Reading an antibody interface one change at a time

The target is a retrotransposon gag domain-containing protein from Dorcoceras hygrometricum, possibly just one domain of it: MREMGVVISWESFRTTFHQEYTLESYYNTKEREFVNLVQGNLKVAEYARQFSSLLSYAPHVANQEWTKQSRFLRGLRPDLFQLVLAGSPSNYAEAVDRTIDI

The starting binder is an antibody Fv, numbered sequentially along each chain: VH: QVQLQQSGADLVRPGASVKLSCTASGFDIYRRSMHWVKQRPEQGLEWIGRILPLVDDIKYAPKFQDKATLTADTSSNTAYLQLSSLTSEDTAVYYCGRGNILDSWGQGTTLTVSS VL: DIVMTQSQKLMSTSVGDRVSITCKASQIVSSWLAWYQQKPGQSPKPLIYLASNRYTGVPDRFTGSGSGTDFTLTINNVQSDDLADYFCLQHYRLPNTFGAGTKLELK

Computed backbone of the complex, before any changes:
Amino acid sequence: MREMGVVISWESFRTTFHQEYTLESYYNTKEREFVNLVQGNLKVAEYARQFSSLLSYAPHVANQEWTKQSRFLRGLRPDLFQLVLAGSPSNYAEAVDRTIDI
Amino acid sequence: QVQLQQSGADLVRPGASVKLSCTASGFDIYRRSMHWVKQRPEQGLEWIGRILPLVDDIKYAPKFQDKATLTADTSSNTAYLQLSSLTSEDTAVYYCGRGNILDSWGQGTTLTVSS
Amino acid sequence: DIVMTQSQKLMSTSVGDRVSITCKASQIVSSWLAWYQQKPGQSPKPLIYLASNRYTGVPDRFTGSGSGTDFTLTINNVQSDDLADYFCLQHYRLPNTFGAGTKLELK
């Protein structure tokens, strides 16, 4: 597609390709960070913050409410997971609200 | 150290609107939910709703869905409760509280709706 | 909505007594129940969270117990400073709901 008087040069192509590859690598890094995210030694509020921040890099999770909730809960340390699971939160926001108090 | 400072008592006429404030110190409201509770002598304590800035979510009790609007300004660390179309039934003390467990309460704001 | 029932509206007691205040939920609330103390002209003060855990600074003569639907706040060795209204709160399902309260007074 030829657009609006722009001349595609070899240098312009290389610059565009490098920028797109760098953005793809960054996005893949963030998606991997999300897949590996667990509470571990984090305070619950910090775990929740990181989870919320990384959701945009995992649209297949972010767009499905029960997947989002389930993924969040399974990353909690085990004692919190059991406590909140027994409370059967209705959705992701309620799971977050309950856990950040503790 | 944790404190919730609420706006002062207010006297308003029926049909008006009012916006009550709750300013937090000792914690960041961005990282915790803020809850609002209405207290009347004969009806006791009623949960109005909560705002959860971390995930940009707001929930209301059904009876307050068309009465209350919750907002938060994280830069000023302040949560707000707006009440619309005021009637005598809105005369009450209003509390803000931190978290679903309400582990810290403001001092309360007395709202009087009188013609 | 889950209804929280405190069947005793008023309890008369003496200093040194043991008092039990009950709270019953219309549905299972697991352990998502809290207790608050309120004195005239003051905001509620948190006492117990998750049915049985005392907040820091709450005397150990206050004990929360129960799970599911039936909960009890027990005050051992009642002091004059304990004369107040006591409310339970369920925060298991929105909307969160409070009991109507139990007023503790001296004989």

The site is mostly helical. On the target, Ala45, Ala48, Arg49 and Ser52 form one side, and the stretch from Leu83 to Ile102 supplies the rest, including acidic Glu94, Asp97 and Asp101. All structures and outcomes here are computed by a structure prediction model and may not reflect real binding. Each step modifies the best design so far, called the template.

Our model estimates that heavy-chain Val55→Ser + Asn100→Asp + light-chain Arg93→Tyr + Leu94→Val greatly diminishes binding. No reliable pose emerges. In the template, heavy-chain Val55 rests against target Tyr92, Ala93 and Val96, a greasy patch that probably suits serine poorly. Heavy-chain Asn100 hydrogen-bonds to target Asp101, which might repel an aspartate.

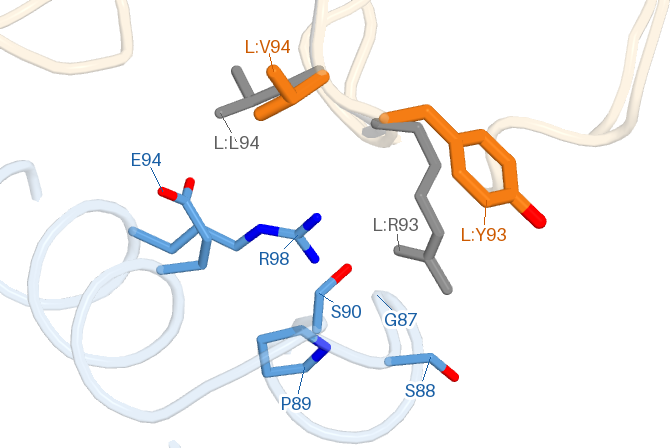
Light-chain Arg93→Tyr + Leu94→Val laid onto the template's pose near target Gly87, Ser88, Glu94 and Arg98, with old side chains gray, new ones orange and target residues blue. Each close-up shows one of several predicted models, with close polar atoms joined by dashes; the text counts only contacts that most of the models share.

Heavy-chain Arg50→Thr + Ile101→Val: predicted binding deteriorates sharply, again without a dependable pose. Heavy-chain Arg50, in CDR-H2, forms salt bridges with target Glu94 and Asp97 that short, neutral threonine cannot replace. This seems likelier to matter than trimming the isoleucine beside target Asp101.

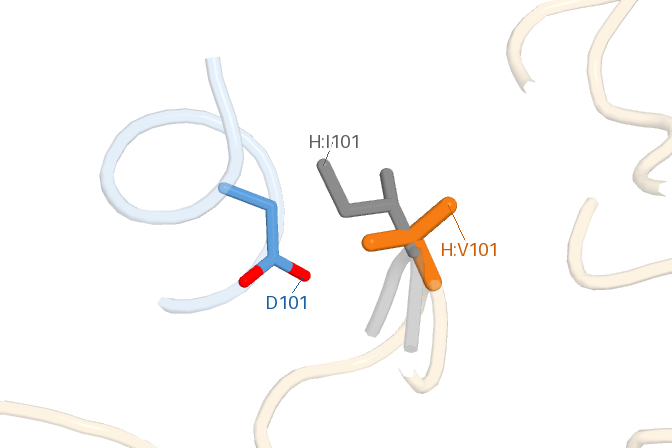
Heavy-chain Ile101→Val beside target Asp101.

With heavy-chain Arg31→Asp + Ile101→Arg, the binder is expected to bind more strongly. In CDR-H1, the old arginine pairs with target Glu46 but crowds the equally positive Arg49. Aspartate bridges to target Arg49 instead, and heavy-chain Asp28 joins it. In CDR-H3, the new arginine adds a hydrogen bond to the backbone of target Asp101. Either change could contribute, and both enter the template.

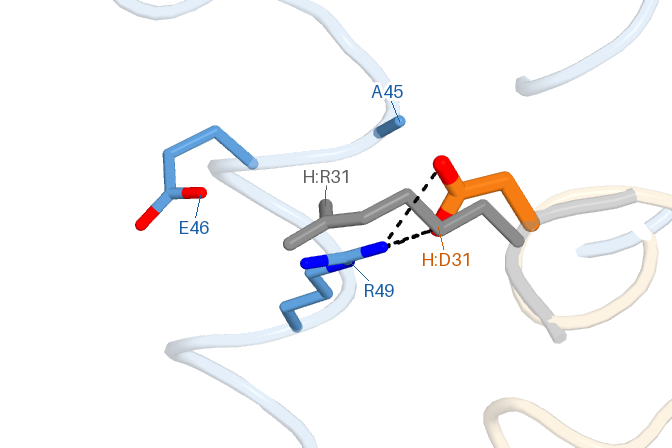
Heavy-chain Arg31→Asp near target Ala45, Glu46 and Arg49.

The model estimates that heavy-chain Asp31→Ile + Leu52→Ile + Arg101→Thr + light-chain His91→Asn greatly weakens binding. Heavy-chain Ile31 only grazes target Arg49, and heavy-chain Thr101 loses the added hydrogen bond. Undoing both recent gains plausibly outweighs the new contact between heavy-chain Ile52 and target Ala93.

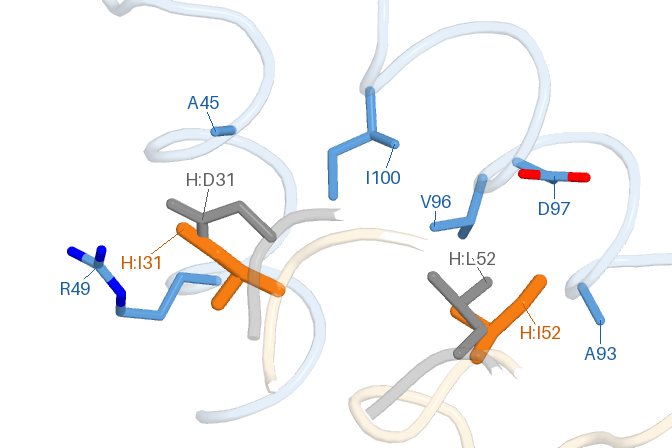
Heavy-chain Asp31→Ile + Leu52→Ile near target Arg49, Ala93 and Asp97.

Heavy-chain Ser33→His + light-chain Tyr92→Ala: predicted binding falls far below the template, and the model cannot place the binder with confidence. The small serine hydrogen-bonds to target Asp97, where histidine may not fit. The tyrosine lies against target Gly87, a surface alanine would cover poorly.

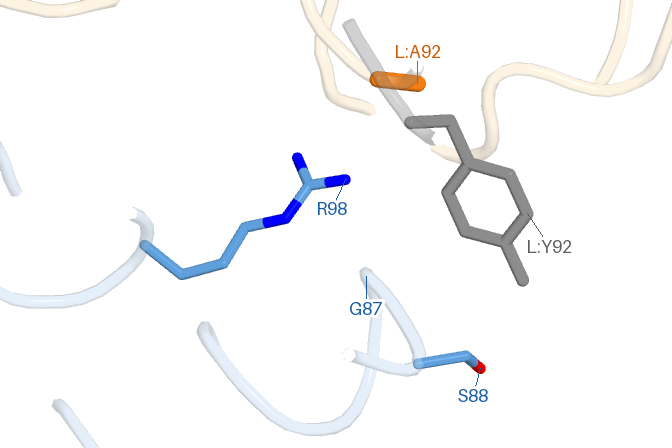
Light-chain Tyr92→Ala near target Gly87, Ser88 and Arg98.

Given heavy-chain Asp28→Leu + light-chain Leu94→Glu, the binder is predicted to bind less strongly. The first change removes a salt bridge to target Arg49. The second replaces a leucine touching target Glu94 with a negative charge that likely repels both Glu94 and Asp97. Heavy-chain Arg50 also lets go of target Glu94.

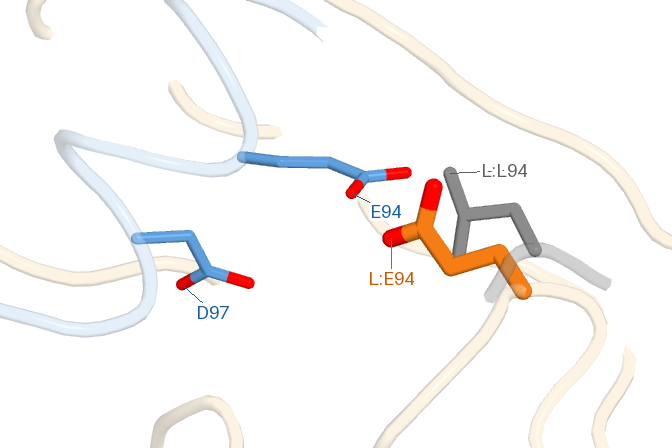
Light-chain Leu94→Glu near target Glu94 and Asp97.

Our model estimates that heavy-chain Arg50→Tyr + light-chain Ser30→Met diminishes binding. Tyrosine merely brushes target Asp97, and the salt bridges vanish. Methionine, like the serine before it, hardly reaches target Ala86, so the lost charge is the likelier cause.

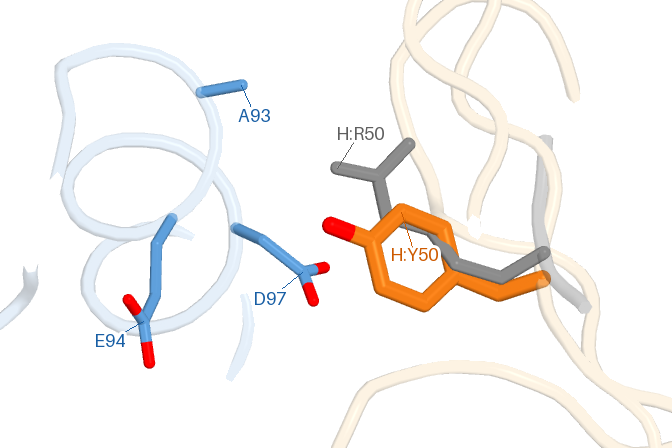
Heavy-chain Arg50→Tyr near target Ala93, Glu94 and Asp97.

Heavy-chain Arg50→Met + Leu52→Pro + Asp57→Asn + light-chain Tyr92→Trp: predicted binding drops steeply, leaving no trustworthy pose. Methionine is long but offers no charge to target Glu94 and Asp97. Proline may also distort CDR-H2, and tryptophan may crowd target Gly87, so the cause is unresolved.

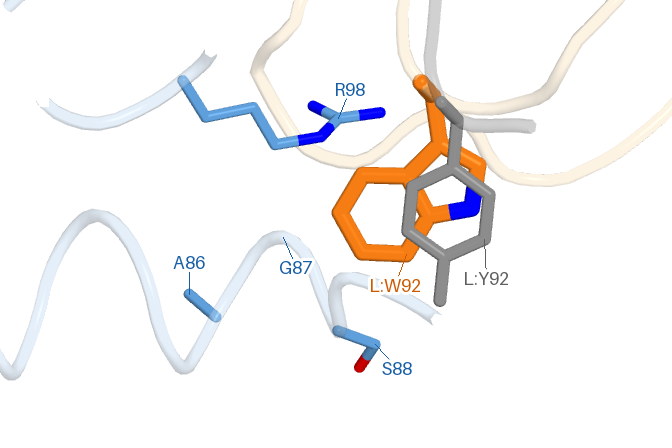
Light-chain Tyr92→Trp near target Ala86, Gly87 and Arg98.

If the template receives heavy-chain Arg50→Thr + Leu54→Phe, it is expected to bind much less strongly. Threonine makes no lasting contact. Phenylalanine reaches target Val96 and Ile100 but gives up leucine's contact with Arg49 and its backbone hydrogen bond to Ser52. The extra hydrophobic contact apparently cannot offset these losses.

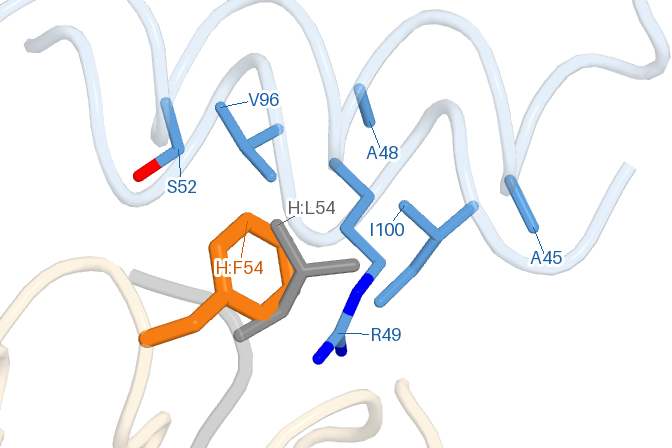
Heavy-chain Leu54→Phe among target Ala48, Arg49, Ser52, Val96 and Ile100.

The model estimates that heavy-chain Tyr30→Asp + Val55→Pro reduces binding. The tyrosine leans on target Arg49, whereas aspartate fails to engage it despite the opposite charge. Proline keeps valine's contacts, but neighboring heavy-chain Leu54 loses target Ala48 and Ser52, perhaps because the loop shifts.

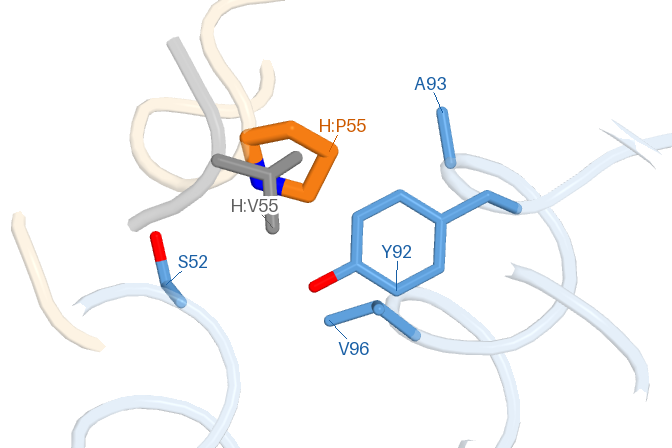
Heavy-chain Val55→Pro near target Tyr92, Ala93 and Val96.

Heavy-chain Asp31→Arg + light-chain Ser30→Ile: predicted binding deteriorates relative to the template. The restored arginine regains target Glu46 but again confronts Arg49, which loses its bridges to heavy-chain Asp28 and Asp31. Since the isoleucine only skims the target, this suggests that satisfying Arg49 matters more than reaching Glu46.

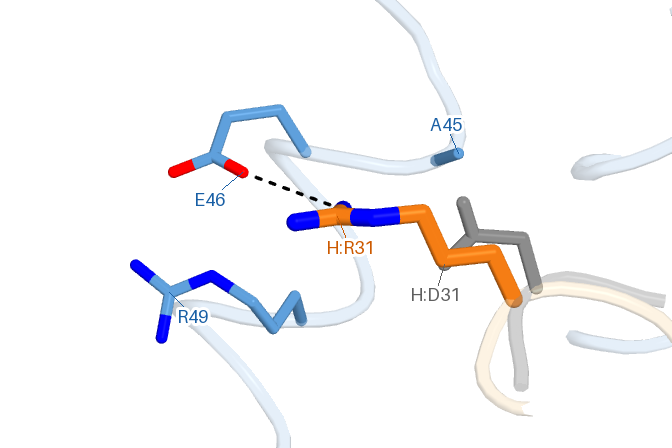
Heavy-chain Asp31→Arg near target Ala45, Glu46 and Arg49.

With heavy-chain His35→Asn + Leu52→Phe, the binder is predicted to bind more strongly. Leucine touches target Asp97, while the larger ring also covers Val96 and Ile100, plausibly burying more hydrophobic surface. Asparagine loses histidine's faint contact with target Asp97, and its role is unclear. Both changes join the template.

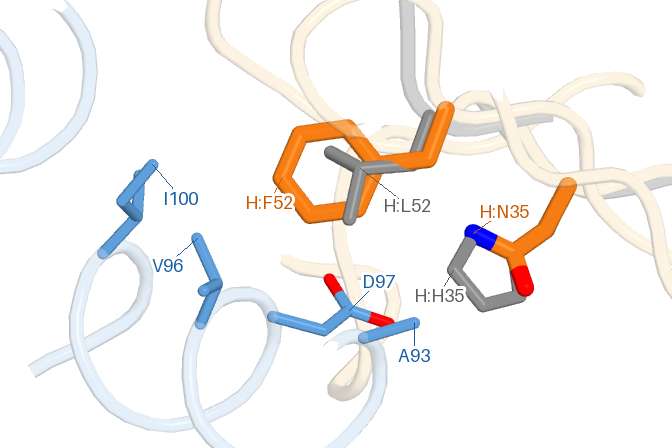
Heavy-chain Leu52→Phe + His35→Asn near target Val96, Asp97 and Ile100.

Our model estimates that light-chain Tyr55→His + Asn96→Arg leaves binding about the same. Neither original residue holds the target, nor does the histidine. The arginine, in CDR-L3, bridges to target Glu94 and Asp97, so the contacts do not explain the lack of gain. The template stays as it is.

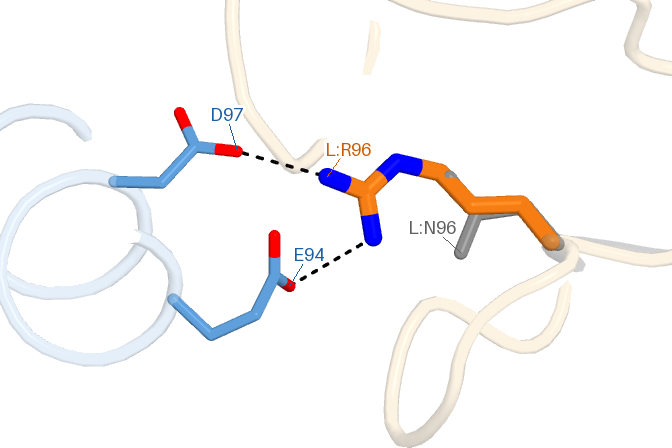
Light-chain Asn96→Arg near target Glu94 and Asp97.

Heavy-chain Leu54→Ser + light-chain Leu50→Val: predicted binding declines sharply, with no credible pose. Serine is probably too small and polar to replace leucine against target Ala48 and Arg49. The light-chain leucine only grazes target Leu83, making it the weaker suspect.

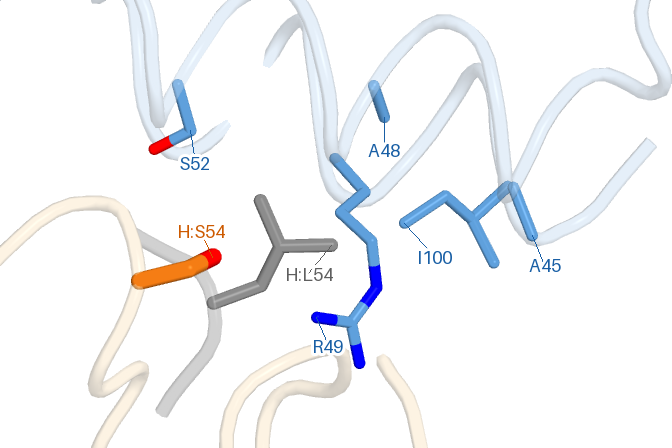
Heavy-chain Leu54→Ser near target Ala48, Arg49 and Ser52.

Given heavy-chain Tyr30→Asp + Asp31→Glu + Leu54→Val + Gly99→Asp, the binder is expected to bind far less strongly. The residues that engage target Arg49 all release it. Heavy-chain Glu31 instead sits near target Glu46, and heavy-chain Asp99 near target Asp101, both likely repulsive. An acid's reach and position seem to matter as much as its charge.

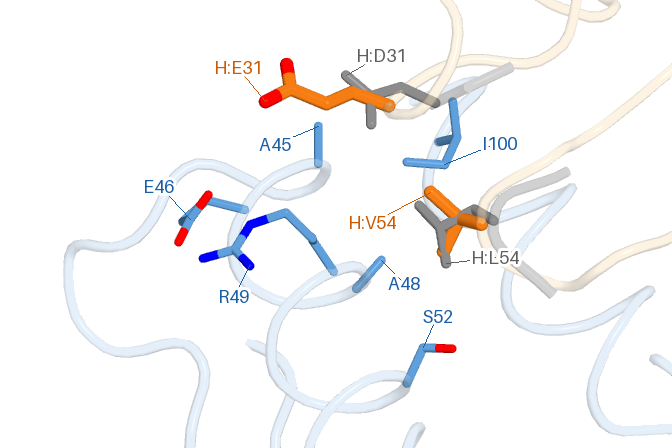
Heavy-chain Leu54→Val + Asp31→Glu near target Glu46, Ala48, Arg49 and Ser52.

The model estimates that heavy-chain Arg32→Tyr + light-chain His91→Asn hardly alters binding. Tyrosine keeps arginine's contact with target Ile100 but drops its salt bridge to Asp101, which therefore looks dispensable. The light-chain position stays at the fringe of target Arg98. Neither change is kept.

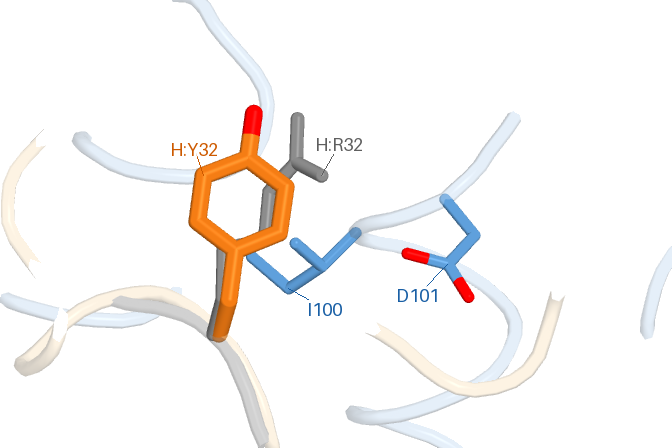
Heavy-chain Arg32→Tyr near target Ile100 and Asp101.

Heavy-chain Asp28→Met + Arg32→Gly + Leu54→Ile + light-chain Ser30→Arg: predicted binding falls far short of the template, and no convincing pose is found. Methionine cannot form a salt bridge with target Arg49, glycine has no side chain to cover Ile100, and isoleucine may fit differently against Ala48. Their effects cannot be separated.

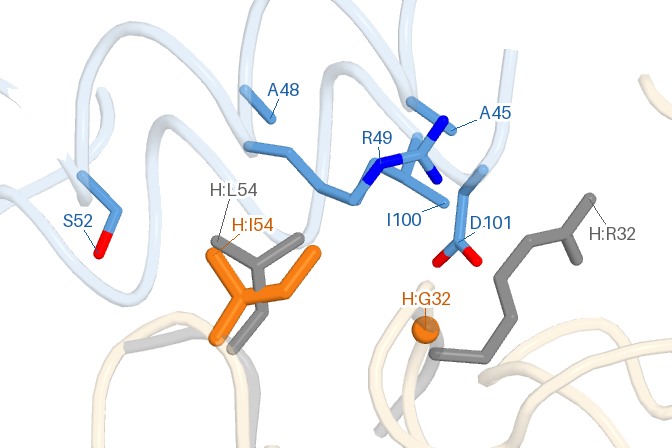
Heavy-chain Leu54→Ile + Arg32→Gly near target Ala48, Arg49, Ile100 and Asp101.

If the template receives heavy-chain Arg32→Tyr + light-chain Ser30→Thr + Leu50→Ile + Asn96→Arg, it is predicted to bind more strongly. Tyrosine again trades away the bridge to target Asp101 while holding Ile100, and the new arginine pairs with target Glu94 and Asp97. Threonine and isoleucine add only faint touches on target Gly87 and Ile102. The tyrosine and arginine each appeared earlier without a gain, so no single change earns the credit. All four are kept.

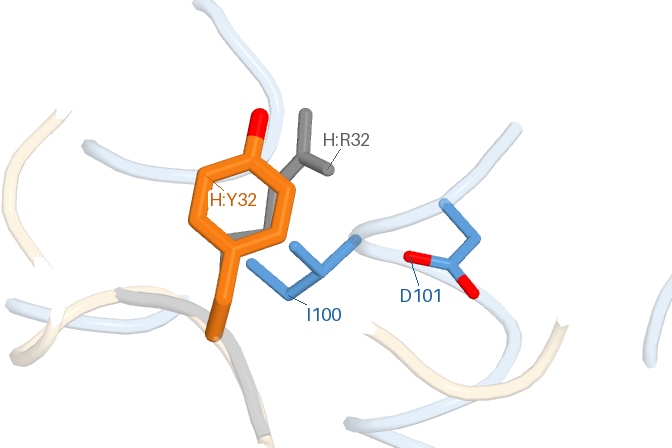
Heavy-chain Arg32→Tyr beside target Ile100 and Asp101.

This design is the best overall, with a confidently modelled interface and much stronger predicted binding than the start: VH: QVQLQQSGADLVRPGASVKLSCTASGFDIYDYSMNWVKQRPEQGLEWIGRIFPLVDDIKYAPKFQDKATLTADTSSNTAYLQLSSLTSEDTAVYYCGRGNRLDSWGQGTTLTVSS VL: DIVMTQSQKLMSTSVGDRVSITCKASQIVTSWLAWYQQKPGQSPKPLIYIASNRYTGVPDRFTGSGSGTDFTLTINNVQSDDLADYFCLQHYRLPRTFGAGTKLELK

It carries heavy-chain Arg31→Asp + Arg32→Tyr + His35→Asn + Leu52→Phe + Ile101→Arg + light-chain Ser30→Thr + Leu50→Ile + Asn96→Arg.

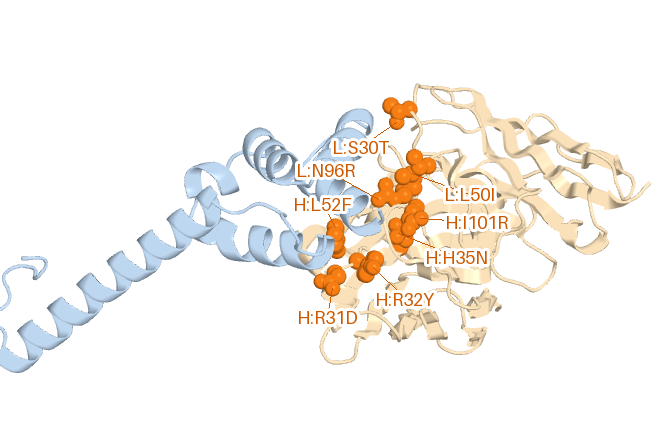
The whole final complex, with the target pale blue, the binder pale orange and side chains that differ from the start as orange spheres.

The predictions favor matching charge locally, though every step combines changes and each preference is an inference. Target Arg49 is best met by heavy-chain Asp28 and Asp31, with Tyr30 and Leu54 alongside. Target Glu94 and Asp97 call for positive partners: heavy-chain Arg50, whose every replacement accompanies weaker predicted binding, and possibly light-chain Arg96. Small, polar heavy-chain Ser33 also serves target Asp97, while heavy-chain Asn100 and Arg101 hydrogen-bond to target Asp101.

Between the charges, the predictions favor well-fitted hydrophobic side chains: heavy-chain Phe52 and Val55 around target Val96, heavy-chain Tyr32 on target Ile100, and light-chain Trp32 and Tyr92 over target Gly87 and Arg98. They argue against a positive charge facing target Arg49, new acids beside target Glu46, Glu94, Asp97 or Asp101, prolines in CDR-H2, and reshaping heavy-chain Leu54.